The target is a PAS sensor protein.

Target sequence: MFVVQKDNGVIPRILTQILDSCVNGVTLSDPDLEDSPIVYANKAFADMCGYEPNEIIGRNCRFLQGSDREQPGLDRLRAAIKKGEPVEVTLRNYRKNGELFHNRLVVKPLLDERGNVVYFLGVQYDITQQVAAQEEIKILTEKLNMDSV

Starting binder sequence: SLTEDEMRLIDDLIYFMFMGFDIYDESKNLGEWQKDVKKLFIEIVDGNKMMKAKRKEVIKVIDDVLKASNGVEFTSGNVGKILVSIAQNTAKAV

Modelled complex:
């Protein structure tokens, strides 16, 4: 974990192994650094977005939005981060190859003993298949309603 | 694929491991850290639908893991092992 790594050098190996076997993307962002950059990302996050670790570390996660900077949920995300509160949103993100994916993002503050935010933990799940399946059901339902006379 | 409840379970177990590790402090001892971790875990359990539905079983998990960890050296490595054990066994119990 970055907090422990800064003080002690390394996230424990067994924690890293669990995080690398997760299907969920996991990130830590440091609000004390300029523009709250990602300072840790697991393998699942790198695989999800198609970027290498050295292309992810040091950047604010908004880079995944590309030019799509006006979408529902961004205001809620920004407000929650400013307040240091947990939030769940689904965002349109874009892989390195330009492919759209739907990122279910949960952000939670990691706090010190005084209640100050040390990092923001981000947990991401690619729900693109779920969104595609829901859209297919909607299309089929509309077609059935049109055919039922 | 994972249900909404399963995604939230995984979210909260990951959160638990990071927060439990964040409260590790070399100036504390194992017993002090264990008490803080259990308090954190209970708060997470009571805010999570799947864990709360099996609260008795889930609380037994952390109690058993913490009891088994008595006497281990208080290091960041051993703290990490304890947290992972709690998270993995909670996922199995739920």
């Amino acid at each position: 974990m970055f907090v422990v790594q800064k003080d002690n050098g390394v996230i424990p190996r067994i924690l890293t192994q669990i995080l690398d076997s997760c299907v969920n993307g996991v990130t830590l962002s440091d609000p004390d650094l300029e523009d709250s950059p990602i300072v840790y990302a697991n393998k699942a996050f790198a695989d999800m977005c198609g970027y290498e670790p050295n292309e992810i570390i040091g950047r604010n996660c908004r880079f995944l939005q590309g030019s799509d900077r006006e979408q529902p949920g961004l205001d809620r995300l920004r407000a929650a981060i400013k307040k240091g509160e947990p939030v769940e949103v689904t965002l349109r993100n874009y892989r390195k190859n330009g492919e759209l994916f739907h990122n279910r993002l949960v952000v939670k503050p990691l706090l010190d003993e005084r209640g100050n935010v040390v990092y923001f933990l981000g947990v991401q799940y690619d729900i693109t298949q779920q969104v595609a399946a829901q859209e297919e059901i909607k299309i089929l339902t509309e077609k059935l309603n049109m055919d039922s006379v | 694929s994972l249900t909404e409840d399963e995604m939230r379970l995984i979210d909260d177990l990951i959160y638990f491991m990071f927060m439990g590790f964040d409260i590790y402090d070399e100036s504390k001892n194992l017993g002090e850290w264990q008490k803080d971790v259990k308090k954190l875990f209970i708060e997470i359990v009571d805010g999570n639908k799947m864990m709360k539905a099996k609260r008795k079983e889930v609380i037994k998990v952390i109690d058993d893991v913490l009891k088994a960890s008595n006497g281990v050296e208080f290091t960041s490595g051993n703290v990490g092992k304890i947290l992972v054990s709690i998270a993995q066994n909670t996922a199995k119990a739920v």

All structures and binding changes described here were computed by a model rather than measured.

The first trial made the swaps I14A and Q88L in the starting binder, which served as the template, meaning the best design so far. Predicted binding versus the template: much weaker. Binder I14, in helix 1, had rested against target V26, L121 and V123, while binder Q88 only grazed target I18. The variant could not be placed reliably on the target. Alanine probably left that hydrophobic patch underfilled, although Q88L may have contributed.

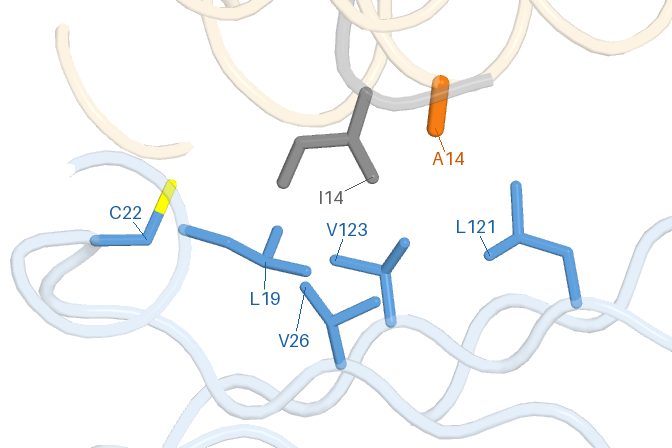
The I14A swap, with the old side chain gray, the new one orange, and target L19, V26, L121 and V123 blue. Throughout, dashed lines are the polar contacts of just the one model drawn; only those that persist from model to model count as bonds in the text.

The I10F variant, set against the template, was predicted to be a roughly equivalent binder. Isoleucine had brushed target N24, and phenylalanine brushed both N24 and Y125. Elsewhere, binder M7 gained a backbone hydrogen bond to target Y125, and binder K28 a salt bridge to target E113. These additions brought no clear benefit, and the template stayed.

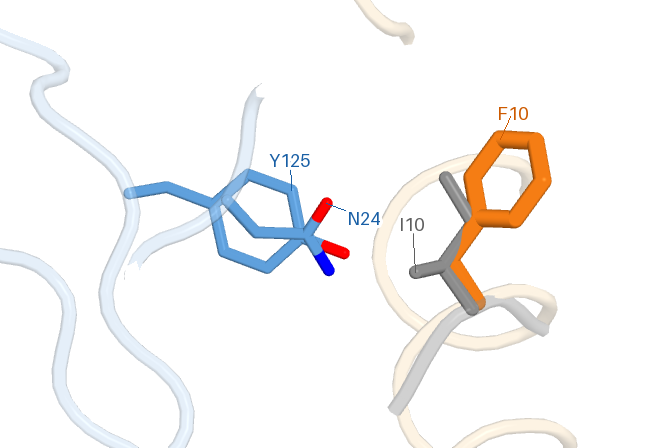
The I10F swap beside target N24 and Y125.

Judged against the template, the M7V and F21V variant's modelled hold was far looser. Binder M7 had lain against target R104 and Y125, and binder F21 against target P12. No dependable pose emerged. Valine has less reach than either residue and is less comfortable in a helix, so either swap could have been costly.

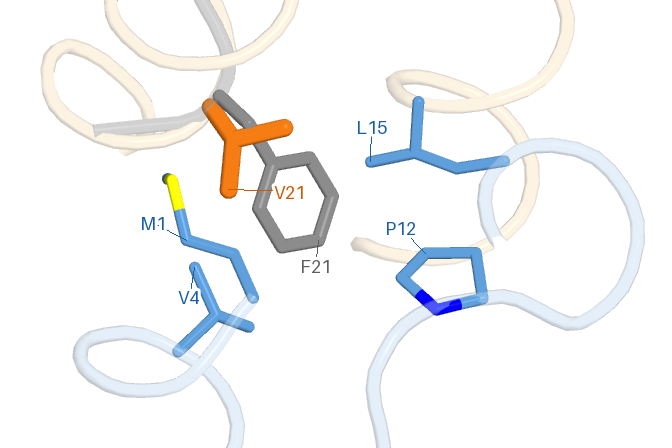
F21V laid onto the template's pose, with target M1, V4, P12 and L15.

Next came Y15E with M19F. The pair badly hurt predicted binding and left the binder's position uncertain. Binder Y15 had covered target K108, L110 and L121, with binder M19 also meeting L110. Glutamate might seem a good partner for the lysine, but it is a poor substitute for an aromatic ring against two leucines. The effect of M19F could not be separated out.

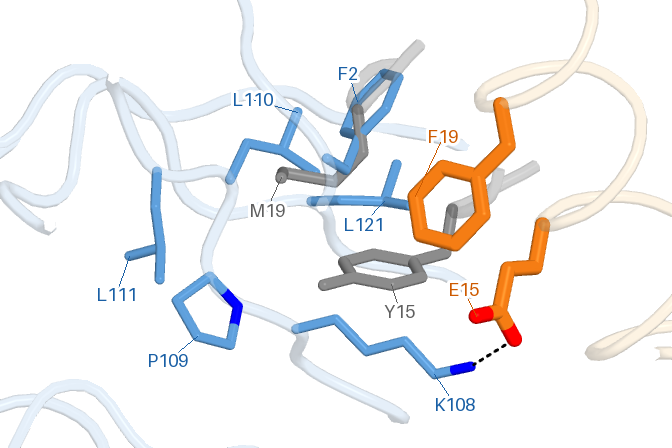
Y15E and M19F near target K108, P109, L110 and L121.

With Y15H and K92E, computed binding came out much weaker than for the template, and no arrangement was convincing. Binder K92 had made no lasting target contact, which points toward position 15. Histidine keeps a ring there, but perhaps one too small and polar for the target's leucines. An indirect cost of the charge reversal remained possible.

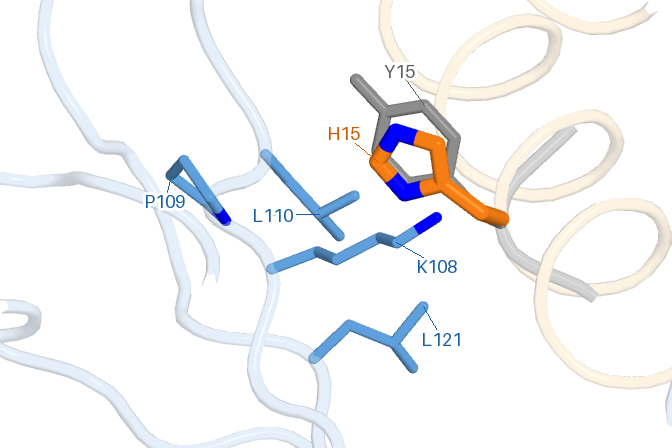
Y15H laid onto the template's pose, with target K108, L110 and L121.

M19L yielded a binder expected to grip the target about as firmly as the template. Leucine sat against target L110 just as methionine had, suggesting that either mid-sized hydrophobic side chain could serve. The swap was not carried forward.

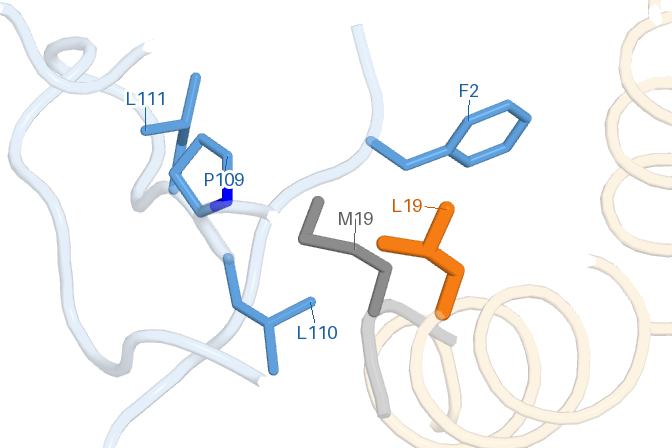
M19L beside target F2, P109, L110 and L111.

M7F versus the template: weaker predicted binding. Binder M7 had fitted against target R104 and Y125, but the model gave no trustworthy placement for the variant. Although a ring can in principle stack on arginine or tyrosine, methionine's flexible chain may have followed this surface more closely.

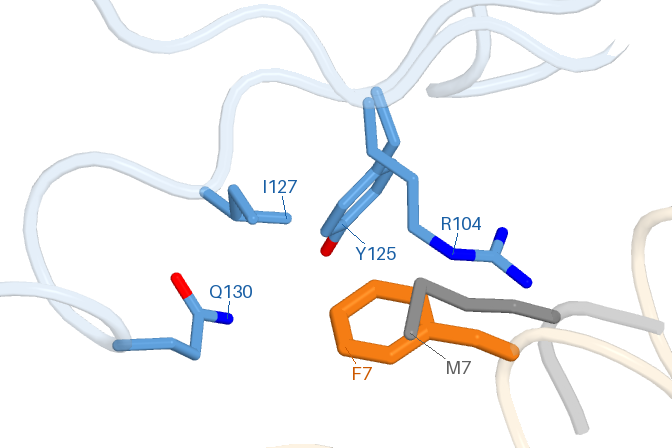
M7F with target R104, Y125, I127 and Q130.

The S1Y and V84M variant, set against the template, was a far weaker binder in the model. Binder S1 had only skimmed target Y125 and Q130, while binder V84, in helix 5, leaned on target I18. Both swaps added bulk and could have caused crowding, but without a reliable structure the contacts did not settle the cause.

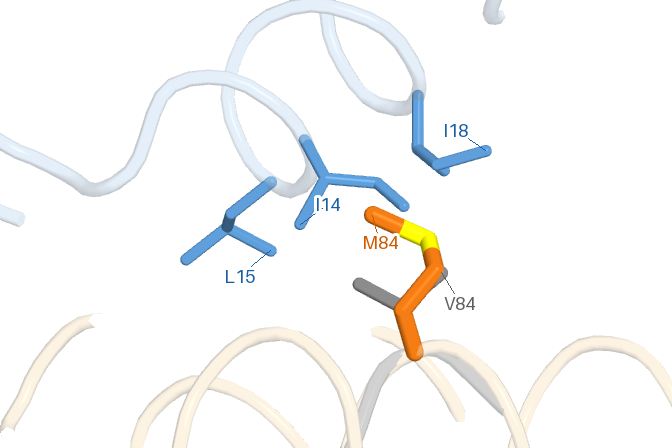
V84M laid onto the template's pose, with target I14, L15 and I18.

Judged against the template, the M7Y variant's predicted hold was looser, and its position was unresolved. Tyrosine offered a hydroxyl that might have hydrogen bonded near target R104 and Y125, yet it lost ground as phenylalanine had. Together, these single swaps suggested that a rigid ring suited binder position 7 less well than methionine.

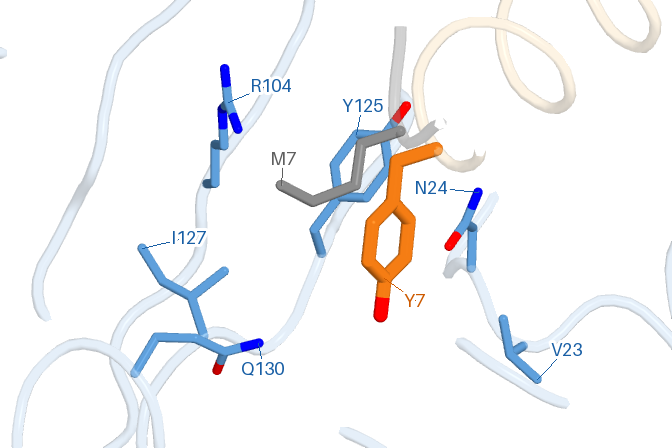
M7Y with target N24, R104, Y125 and Q130.

Consider L2D with Y15E. This combination greatly harmed modelled binding, leaving no credible pose. Binder L2, in the opening loop, had nestled against target Y125 and made a backbone hydrogen bond to it. Both swaps put negative charge where nonpolar surface had been. Every variant lacking binder Y15 had now fared very poorly, which implicated that residue, though it was never changed alone.

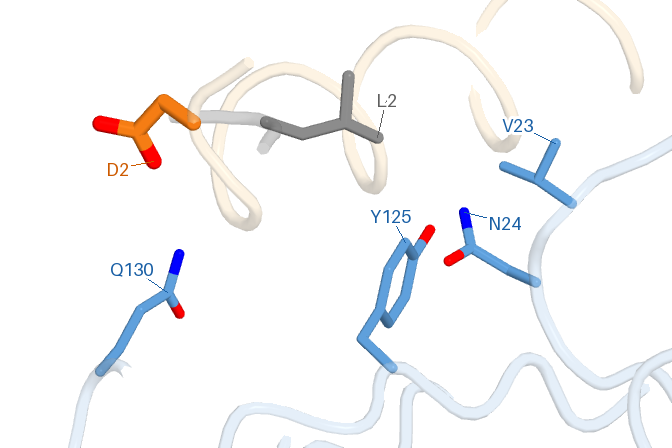
L2D near target V23, N24, Y125 and Q130.

With R8N, predicted binding came out weaker than for the template. Binder R8 had mixed surroundings: a salt bridge to target E88, and the like charge of target R104 close by. The new contacts could not be established. Asparagine would remove both the attraction and the repulsion, and may have supplied too little in return.

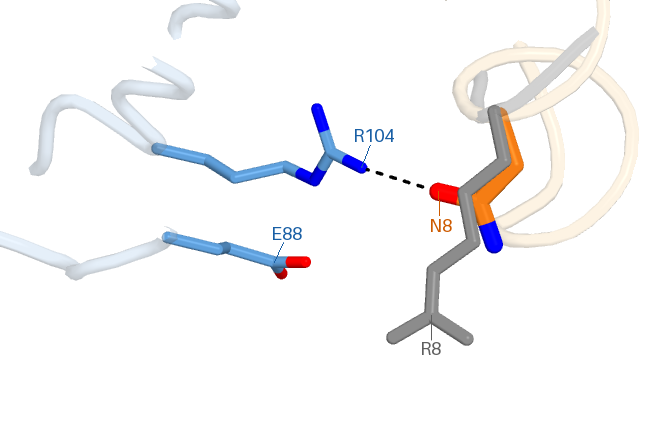
R8N beside target E88 and R104.

E4H with F18G yielded a binder predicted to grip far less firmly than the template, with no well-defined placement. Binder F18 had reached into a hydrophobic cluster of target L19, V26, L28, L110 and L121. Glycine would vacate that space and could destabilize helix 1. Binder E4 had formed a salt bridge to target R104 while lying near the like charge of target E88, so its replacement may also have mattered.

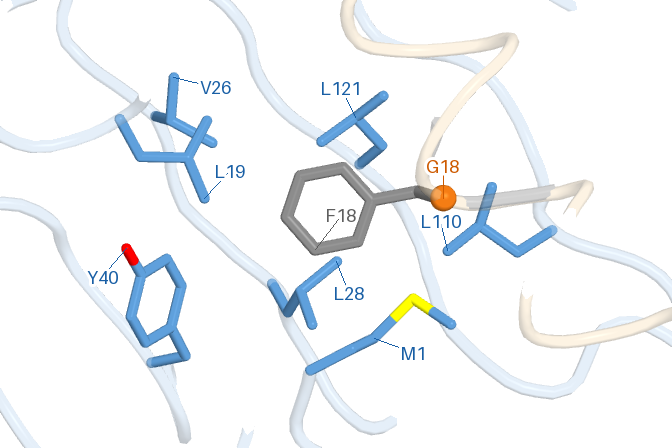
F18G laid onto the template's pose, with target L19, V26, L28, L110 and L121.

D11W versus the template: much weaker computed binding. Binder D11 had made a salt bridge to target R104 and rested on target V106. The model could not seat the variant with any certainty. Tryptophan removed the charge and added considerable bulk, and either could explain the loss.

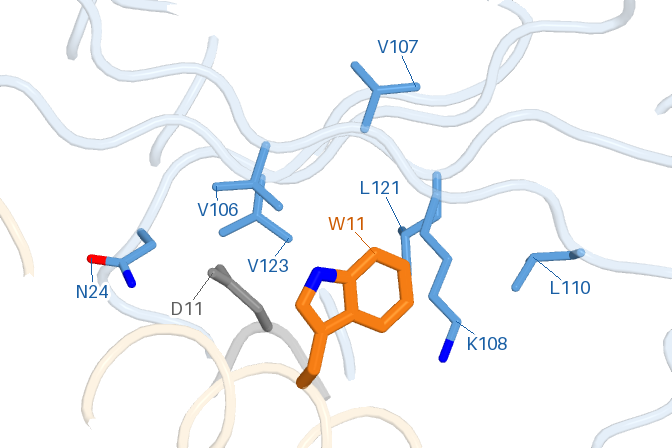
D11W among target V106, K108, L121 and V123.

The R8H and G77E variant, set against the template, was predicted to be a stronger binder. Binder H8 hydrogen bonded to both target E88 and R104. Being mostly neutral, histidine plausibly engaged this oppositely charged pair without arginine's repulsion, and with a geometry asparagine lacked. Binder position 77 made no steady target contact before or after, while binder K28 gained a salt bridge to target E113. The contacts pointed toward H8, but neither swap was tested alone. Both entered the template.

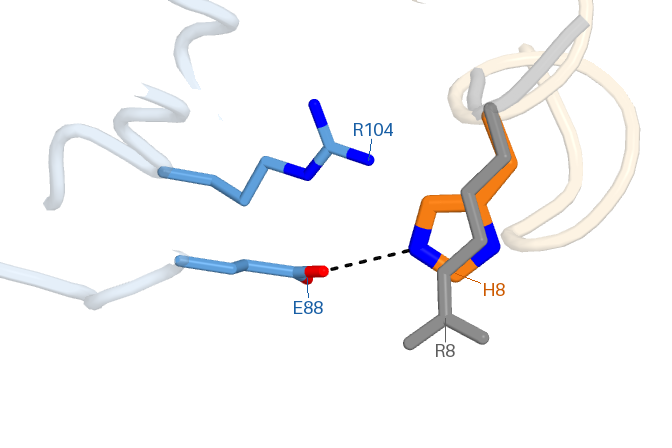
R8H beside target E88 and R104.

Judged against this new template, the D22I variant's modelled hold was far firmer. Binder D22 had hydrogen bonded to the backbone of target L111 and D112, whereas isoleucine settled against target L110. The like-charge encounter between binder D25 and target E113 also disappeared. Adding hydrophobic contact and removing a negative charge beside an acidic loop apparently outweighed the lost hydrogen bonds. D22I joined the template.

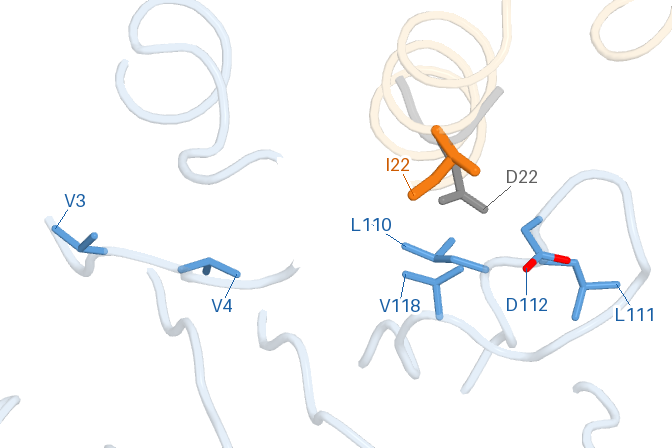
D22I with target L110, L111, D112 and V118.

Next came E4D with D11L. These swaps severely hurt predicted binding, and the pose became unreliable. In this template, binder E4 lay near target E88 without its earlier salt bridge, while binder D11 still paired with target R104 and touched V106. Leucine might suit the valine but could not balance the arginine's charge. As with D11W, losing aspartate was a likely cost, though E4D may have shared the blame.

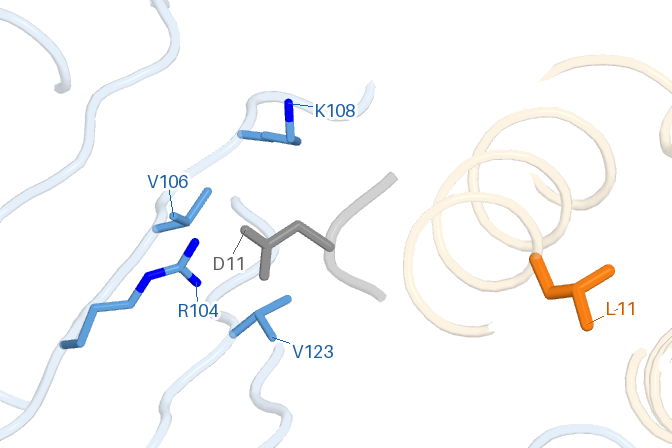
D11L laid onto the template's pose, with target R104, V106, K108 and V123.

With F18V, computed binding came out far weaker than for the template. Binder F18 had pressed against target I11, L15, L19, V26, L28, L110 and L121, but valine only grazed L15, L19, L110 and L121. The binder shifted: its L2 lost the backbone hydrogen bond to target Y125, and its I14 lost contact with target L19 and L121. Being hydrophobic was apparently not enough, and the large ring seemed to position the rest of the interface.

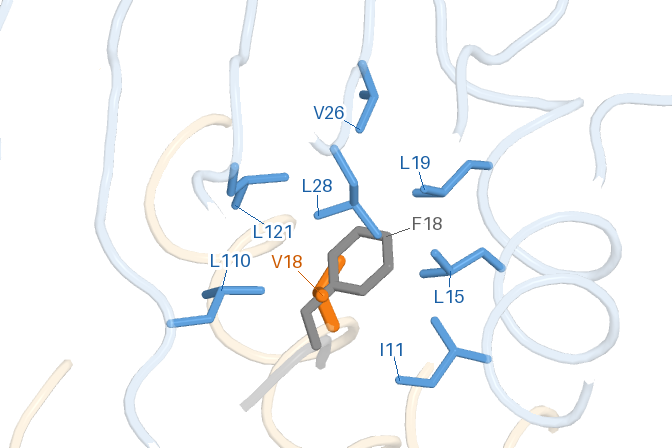
F18V among target I11, L15, L19, V26, L28, L110 and L121.

F21L with D25K yielded a binder expected to grip more firmly than the template. Binder L21 kept the ring's contacts with target P12 and L15. Binder D25 had lacked a steady partner, whereas lysine hydrogen bonded to the backbone of target K6 and lay against target D7, whose negative charge probably suited it. In helix 5, binder E77 gained contact with target P12 and a hydrogen bond to the backbone of target R13, and binder V84 reached target L15. The gain could not be assigned to either swap, and both were kept.

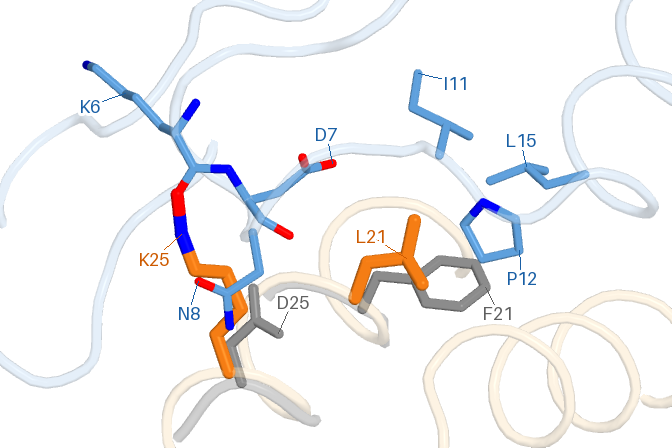
F21L and D25K with target K6, D7, P12 and L15.

The best design in the series carried R8H, F21L, D22I, D25K and G77E. Its interface was confidently modelled, and its predicted binding was far stronger than the starting binder's.

Final binder sequence: SLTEDEMHLIDDLIYFMFMGLIIYKESKNLGEWQKDVKKLFIEIVDGNKMMKAKRKEVIKVIDDVLKASNGVEFTSENVGKILVSIAQNTAKAV

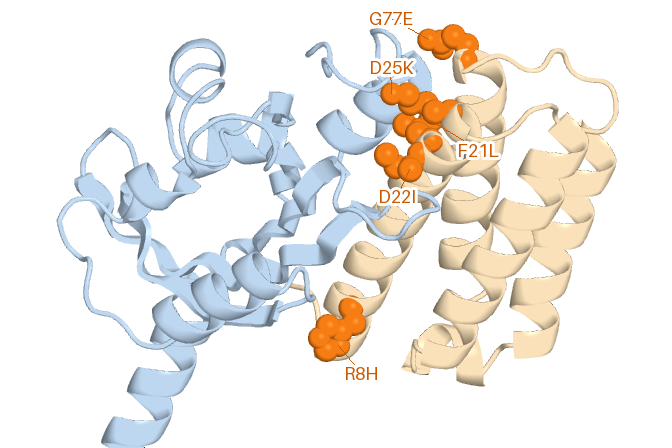
The final complex, with the target pale blue, the binder pale orange, and side chains that differ from the start as orange spheres.

For this target, the predictions favor a binder that lays the hydrophobic face of helix 1 across the target's strands and neighboring helix. Binder F18 has the clearest support, placing a large ring among target L15, L19, V26, L28, Y40, L110 and L121. Beside it, paired swaps suggest keeping a substantial aliphatic residue at binder position 14 and tyrosine at 15. Methionine or leucine serves at 19, leucine is accommodated at 21, and isoleucine is strongly preferred to aspartate at 22, where it met target V118 in the final model.

Around that core, the predictions favor flexible methionine at binder position 7, histidine at 8 facing target E88, and lysine at 25 near target D7, the latter two supported only by paired swaps. They also favor aspartate at 11, although the final model retained only its contact with target V106. Binder L2 on target Y125, binder D12 paired with target K108, and binder E77, V84 and Q88 along target P12 to I18 extend the interface, though their individual worth was not isolated. The changes to avoid are shrinking the core side chains at 14 and 18, putting a smaller polar residue at 15, and introducing phenylalanine or tyrosine at 7, asparagine at 8, or a bulky hydrophobic residue at 11.